Interviewer: Which surface does this antibody Fv cover?

Designer: The target is an archaeal HMA domain-containing protein. The binder covers a helix mixing hydrophobic and charged side chains, along with neighbouring loops and strands. Every structure and binding outcome here is computed, not measured.

Interviewer: The target sequence is: MLAAWAWEPELWLWNDYQKIKKLKIHMEVKKMKKKITVEGMHCASCATNIERSLKKISGVESAKVSMMTRKAIIEADEKVTDEELKKAVARAGYKAISIE

The starting design is: VH: QVQLVQSGAEVRKPGASTKVSCKASGYTFTESLYHWVRQAPGQGLEWMGIILEFTPFRTYAQKLQGRVTMTRDTSTSTVYMELSSLRSEDTAVYYCARTSVSEDEDDSLSSYWGQGTLVTVSS VL: QSVLTQPSSVSGTPGQRVTISCSGSSSNIRNEVINWYQQLPGTAPKLLIYGNSRRLSGVPDRFSGSKSGTSASLAISGLQSEDEADYYCAALDINNFVEVFGGGTKLTVL

Computed backbone of the complex, before any changes:
Amino acid sequence: MLAAWAWEPELWLWNDYQKIKKLKIHMEVKKMKKKITVEGMHCASCATNIERSLKKISGVESAKVSMMTRKAIIEADEKVTDEELKKAVARAGYKAISIE
Amino acid sequence: QVQLVQSGAEVRKPGASTKVSCKASGYTFTESLYHWVRQAPGQGLEWMGIILEFTPFRTYAQKLQGRVTMTRDTSTSTVYMELSSLRSEDTAVYYCARTSVSEDEDDSLSSYWGQGTLVTVSS
Amino acid sequence: QSVLTQPSSVSGTPGQRVTISCSGSSSNIRNEVINWYQQLPGTAPKLLIYGNSRRLSGVPDRFSGSKSGTSASLAISGLQSEDEADYYCAALDINNFVEVFGGGTKLTVL
Repeated sequence: MLAAWAWEPELWLWNDYQKIKKLKIHMEVKKMKKKITVEGMHCASCATNIERSLKKISGVESAKVSMMTRKAIIEADEKVTDEELKKAVARAGYKAISIE
Repeated sequence: QVQLVQSGAEVRKPGASTKVSCKASGYTFTESLYHWVRQAPGQGLEWMGIILEFTPFRTYAQKLQGRVTMTRDTSTSTVYMELSSLRSEDTAVYYCARTSVSEDEDDSLSSYWGQGTLVTVSS
Repeated sequence: QSVLTQPSSVSGTPGQRVTISCSGSSSNIRNEVINWYQQLPGTAPKLLIYGNSRRLSGVPDRFSGSKSGTSASLAISGLQSEDEADYYCAALDINNFVEVFGGGTKLTVL
């Protein structure tokens, strides 16, 4: 048992290296950008409510809603799902028509 | 469930050293790191360094380089922070914190903090 | 010398939404990640937000983090008296495992 460890020092260092990589991967942020078309947006407070609802999603870094284009531009962690985005828009009282 | 218990308060003279311990108990993750952070009375947080639990890798704040040493004893789940050549400006509460990634499906992050250790440097 | 600037204090009344800003120096964009910590009076800090916007398990969803360019923000909606604390942003270099704290912001609930 002890002799096997003495003969394979690269294996021991490789396991440590893999653990370091795992920590880095879980701390790293991989971003994505999404565009949501929203139905029924007619006022400036509508845009603000949608933005706030989207920003409550864990992993959404920014959300900017334009009443003029009726679109929300989202920058988020890649783990954020389209279903979470749809639910956030619905919680604000609106409907997501499409997400790209 | 995880607890970090630090050693008790200390009073030291300028030029001496202090060694603060931080013992983890409860469920133990293997992909963990420890932060050391200090807070002078009435001041903000100051990062001191990071030590990995599973390797001798460690990184110290540049202003403390040469005065700080962080070590670990994996058999007792304890990490240590030693600060030498103490000055009155080193009077602070010293905190350890443990950050872990779950090995399971979610890979969620956990973070636990010790209760803090007051180190007073007075002449 | 901190590279992260926070307001020294912010205040709000129960039920309101407050934001705490955190801005970096005008240096180059780096592979840095913003974390947010809460320190209740007389207690150790605790992590609220990691990875710019990810909420730690058990943190209420009325806490949210955001980042745009070299600026980050912590928002607290539905403000409660228990939220009265000091809040710190921190920038983490995940490649070198180096972290820097902002100066901290005292939140007062009126």

Numbering is sequential along each chain. HC and LC mark the binder's heavy and light chains, and unprefixed residues are the target's. In the first round, is binding preserved with HC R58A and LC V33I?

Designer: Preserved and improved, the prediction says. HC position 58 has no steady target contact before or after. In CDR-L1, LC Val33 touches Val29, while the larger isoleucine meets Glu28. HC Thr55 also gains a hydrogen bond to Asp16, and LC Arg54 loses one to the His26 backbone. Neither substitution can take sole credit, and both enter the incumbent, the best design so far.

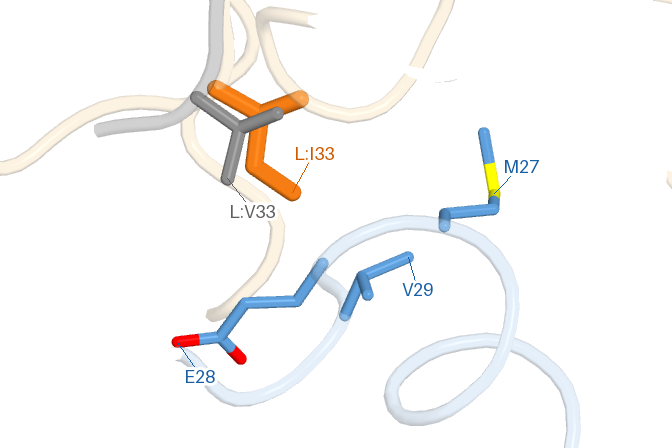
LC V33I beside Met27, Glu28 and Val29, with the old side chain gray, the new one orange and target residues blue. Dashes in these pictures mark polar contacts in a single prediction; the text counts only contacts that most of the models share.

Interviewer: Do HC E31S and LC R54T make it a weaker binder?

Designer: Yes, far weaker as modelled. In the incumbent, HC Glu31 lies against Lys19 and Lys22, while LC Arg54 touches Ser58 and forms a salt bridge with Asp77. The variant cannot be placed reliably on the target. Losing complementary charges may be the cause, but this round cannot separate the substitutions, and both are dropped.

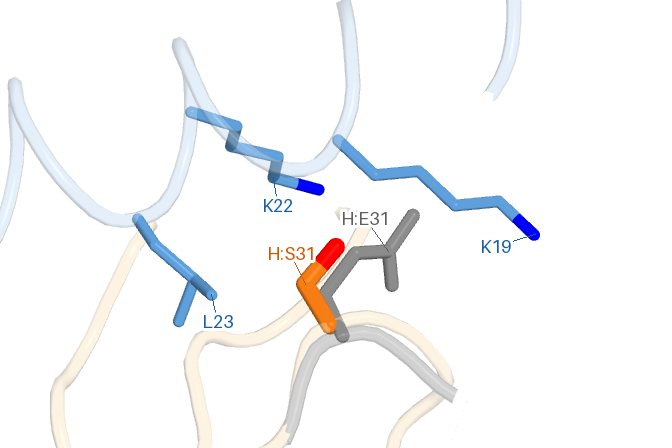
HC E31S near Lys19, Lys22 and Leu23, with the variant laid onto the earlier pose.

Interviewer: Is HC L52S likely to harm binding?

Designer: Yes, it is predicted to be harmful, so leucine stays. Both side chains reach Ile20 from CDR-H2, but with serine, nearby HC Phe54 loses Ile20 and Leu23. Despite new contacts elsewhere, a small polar residue seems to support this hydrophobic cluster less well.

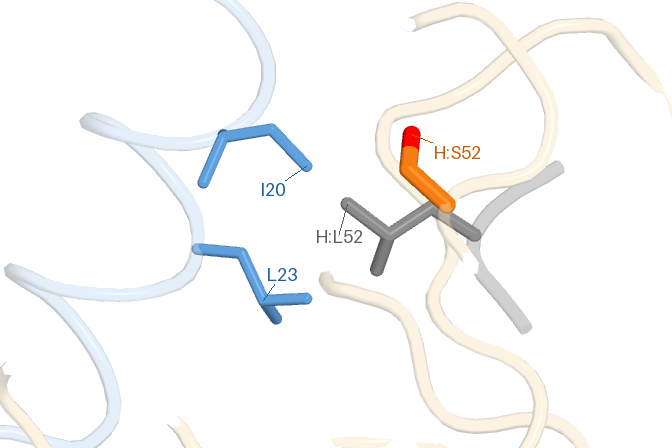
HC L52S beside Ile20 and Leu23.

Interviewer: Does binding hold with HC F29A, HC E103Y and LC G51K?

Designer: It holds, with a large predicted improvement. HC position 29 makes no steady contact either way. In CDR-H3, HC Glu103 only grazes Lys22, whereas tyrosine lies against Lys22, Leu23 and His26 and hydrogen-bonds to the Leu23 backbone. In CDR-L2, LC Gly51 hardly reaches the target, whereas lysine rests against Met27 and Val29 and hydrogen-bonds to the His26 backbone. All three carry forward, their separate shares unresolved.

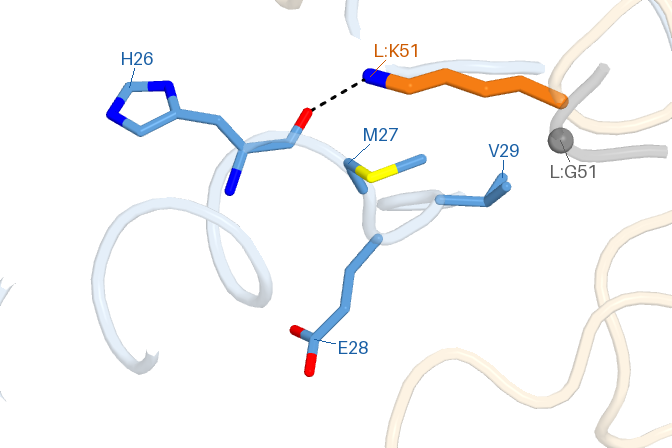
LC G51K beside His26, Met27, Glu28 and Val29.

Interviewer: Might you tell me whether HC T55D weakens this new incumbent?

Designer: Yes, predicted binding falls sharply. HC Thr55 hydrogen-bonds to Asp16 and touches Ile20. Aspartate gives up both interactions and sets its negative charge beside Asp16, so repulsion is a likely cause. Threonine stays.

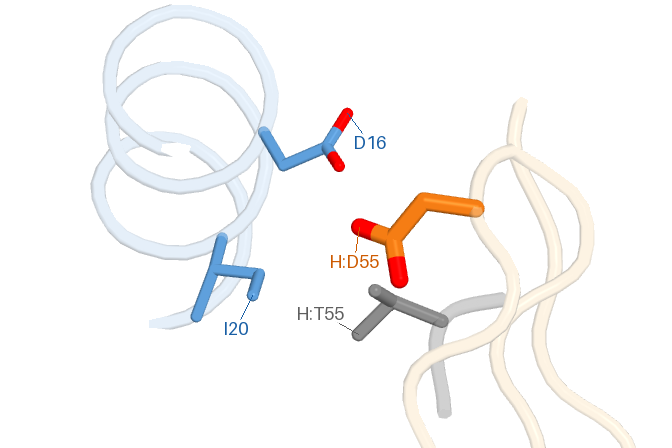
HC T55D beside Asp16 and Ile20.

Interviewer: Is HC F54D likely to be harmful?

Designer: Yes, severely so in the prediction, and it is discarded. The HC Phe54 ring covers Lys19, Ile20 and Leu23, while aspartate merely brushes Lys19. HC Phe57 picks up Ile20, but that apparently cannot offset replacing a large nonpolar group with a short charged one.

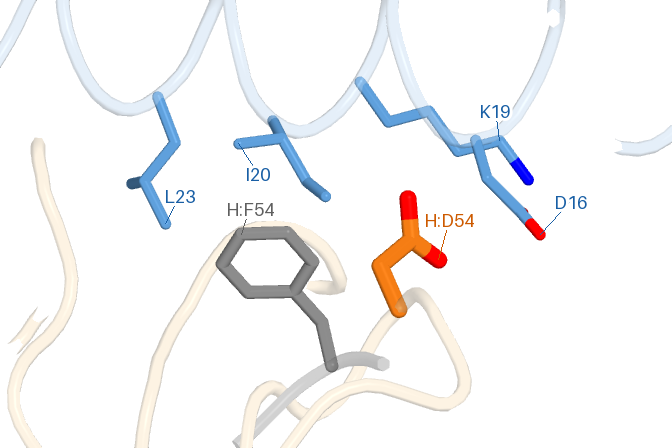
HC F54D beside Asp16, Lys19, Ile20 and Leu23.

Interviewer: Is binding preserved with HC E31P, HC E105Y and LC K51G?

Designer: No, computed binding is greatly reduced, and none is kept. HC Pro31 touches Lys19, Lys22 and Leu23, where glutamate now only skims Lys19. However, HC Tyr105 loses the hydrogen bond that the glutamate's backbone makes to Lys79, and LC Gly51 gives up the His26 bond and close contact with Met27 and Val29. That fits a useful role for LC Lys51 without isolating it.

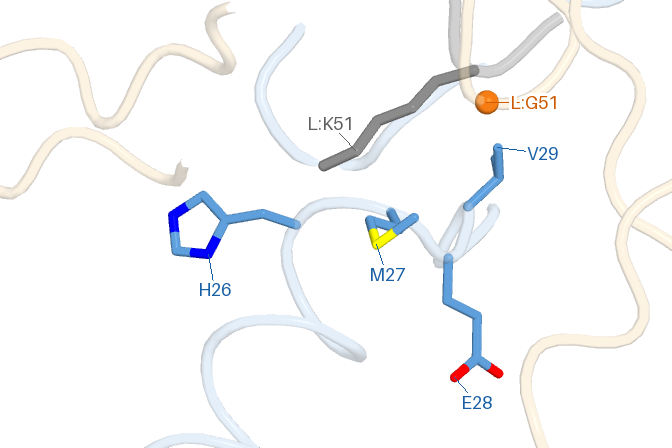
LC K51G beside His26, Met27, Glu28 and Val29.

Interviewer: I wonder whether HC Y103E makes a weaker binder.

Designer: Not weaker, just about equivalent as modelled. Restoring glutamate removes the tyrosine's contacts with Lys22, Leu23 and His26, so they seem to add little overall. The fourth round's gain therefore probably comes from its other substitutions, with the contacts pointing toward LC G51K. The incumbent keeps tyrosine.

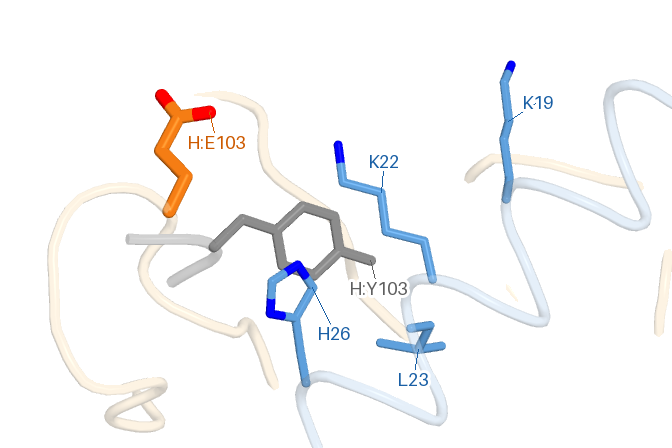
HC Y103E beside Lys19, Lys22, Leu23 and His26.

Interviewer: Are HC T55I and LC R54K likely to hurt?

Designer: Yes, the expected harm is large, and both are rejected. The variant has no dependable pose, so its contacts are unknown. Isoleucine lacks the hydroxyl that HC Thr55 offers Asp16, and lysine may not reproduce the bridge from LC Arg54 to Asp77. Either could be responsible.

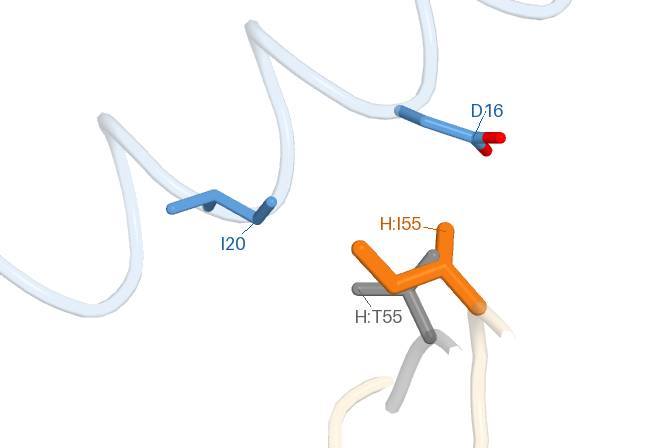
HC T55I near Asp16 and Ile20.

Interviewer: Is binding preserved with LC R54K alone?

Designer: No, it is predicted to drop steeply, so arginine stays. LC Arg54 bridges to Asp77 while lying against Lys79. Lysine keeps the charge but loses the bridge and sits near the positive Lys79. Arginine's reach and broad guanidinium group seem to matter beyond charge alone.

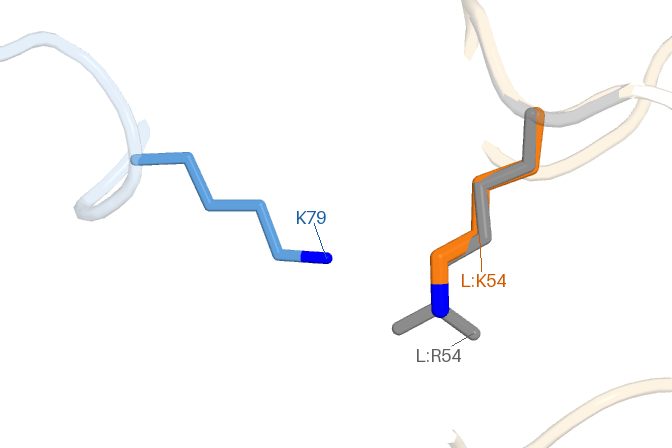
LC R54K near Lys79, with the old binder laid onto the new pose.

Interviewer: Could you tell me whether LC R54T alone weakens binding?

Designer: Yes, modelled binding is far weaker, and the incumbent stands. No reliable pose emerges, and a short, neutral threonine cannot replace the salt bridge to Asp77. This substitution could thus account for the second round's result, though HC E31S remains untested alone.

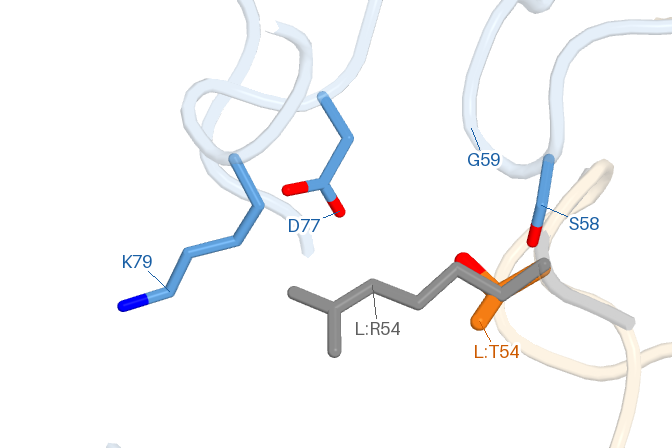
LC R54T near Ser58, Gly59, Asp77 and Lys79, with the variant laid onto the earlier pose.

Interviewer: Are HC F54L, HC Y103D and LC S53L likely to be harmful together?

Designer: Yes, very harmful by prediction, and none carries forward. HC Leu54 only grazes Lys19, losing the ring's hold on Ile20 and Leu23, and HC Asp103 loses the tyrosine's helix contacts. LC Ser53 touches Glu61 and hydrogen-bonds to the Gly59 backbone through both its own backbone and its hydroxyl, whereas leucine meets Asp77 instead. Both chains lose contacts, so the blame cannot be assigned.

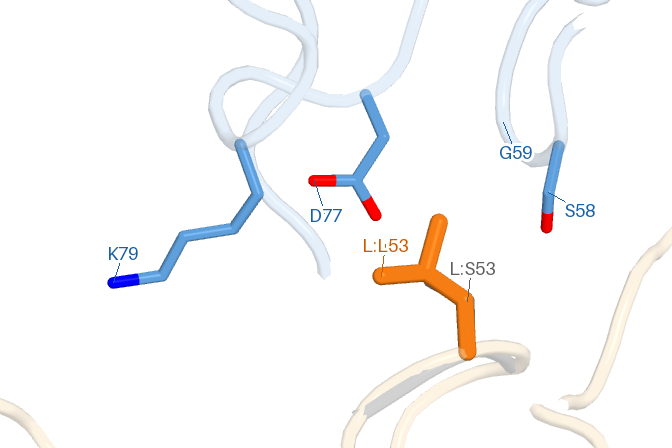
LC S53L near Ser58, Gly59, Asp77 and Lys79, with the old binder laid onto the new pose.

Interviewer: Does the HC F54M variant preserve binding?

Designer: Yes, predicted binding is essentially preserved, though phenylalanine stays. Methionine keeps only Lys19 of the ring's partners, while HC Phe57 takes up Ile20. That also happens with aspartate here, so the difference may lie in methionine being large and nonpolar.

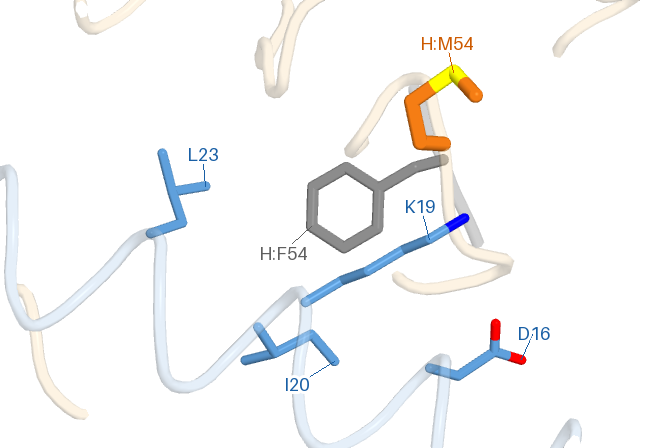
HC F54M beside Asp16, Lys19, Ile20 and Leu23.

Interviewer: Does HC Y103F make it a weaker binder?

Designer: Not weaker, roughly equal in the computation. Phenylalanine still lies against Lys22, Leu23 and His26 but lacks the hydroxyl that bonds to the Leu23 backbone. That bond again looks dispensable, and the incumbent is unchanged.

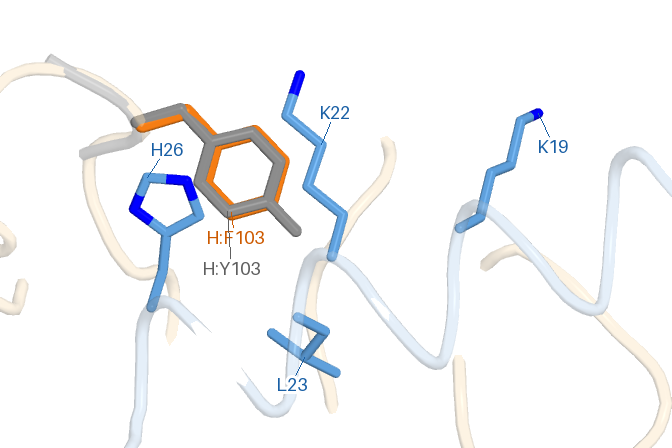
HC Y103F beside Lys19, Lys22, Leu23 and His26.

Interviewer: Is HC Y103V likely to harm binding?

Designer: No, it is predicted to be beneficial, and it joins the incumbent. Valine keeps only His26 of the tyrosine's partners. Elsewhere, HC Val101 loses Leu23 and LC Ile33 gains Val29, a contact also seen in poorer variants. The contacts do not explain the gain. Since glutamate, tyrosine and phenylalanine fare alike, perhaps a compact, branched residue suits the loop's shape.

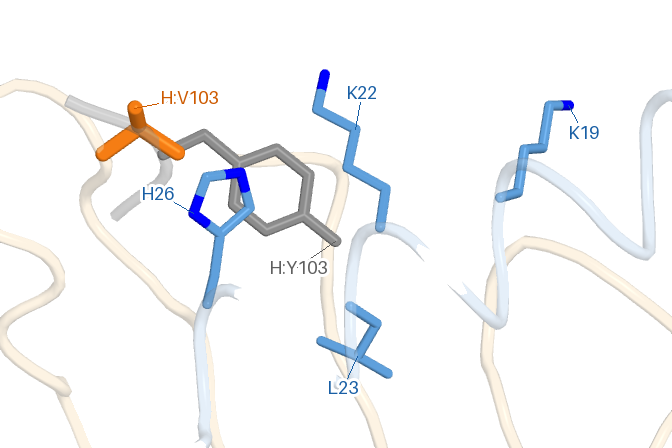
HC Y103V beside Lys19, Lys22, Leu23 and His26.

Interviewer: Which design is best overall?

Designer: This last incumbent, with HC F29A, R58A and E103V and LC V33I and G51K relative to the start. Its predicted binding is far better than the starting design's, and its interface is modelled with confidence.

Its sequence is: VH: QVQLVQSGAEVRKPGASTKVSCKASGYTATESLYHWVRQAPGQGLEWMGIILEFTPFATYAQKLQGRVTMTRDTSTSTVYMELSSLRSEDTAVYYCARTSVSVDEDDSLSSYWGQGTLVTVSS VL: QSVLTQPSSVSGTPGQRVTISCSGSSSNIRNEIINWYQQLPGTAPKLLIYKNSRRLSGVPDRFSGSKSGTSASLAISGLQSEDEADYYCAALDINNFVEVFGGGTKLTVL

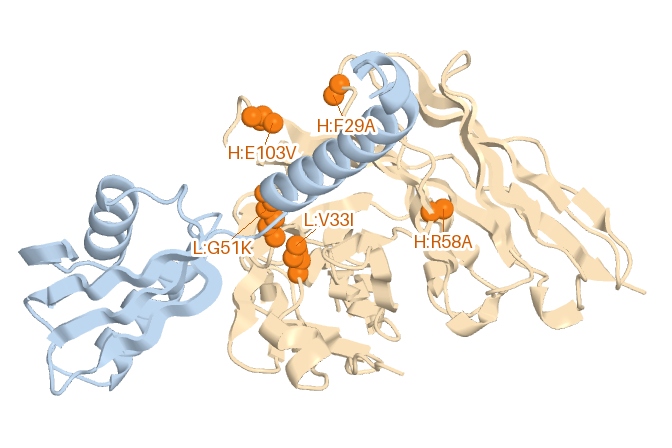
The final complex, with the target pale blue, the binder pale orange and side chains that differ from the start as orange spheres.

Interviewer: What does this target want from a binder?

Designer: Along the helix, the predictions favor nonpolar bulk around Ile20 and Leu23: HC Leu52, and phenylalanine or methionine at HC 54. Beside them, HC Thr55 offers Asp16 a neutral hydrogen-bond donor. At HC 103, next to His26, valine does better than the aromatic rings despite touching less.

On the light chain, the clearest preference is LC Arg54, bridging to Asp77. LC Lys51 against His26, Met27 and Val29, and LC Ser53 against the Gly59 backbone, also look valuable, although neither is tested alone.

The predictions argue against aspartate at HC 54 or 55, serine at HC 52, and replacing LC Arg54, even with a lysine of the same charge.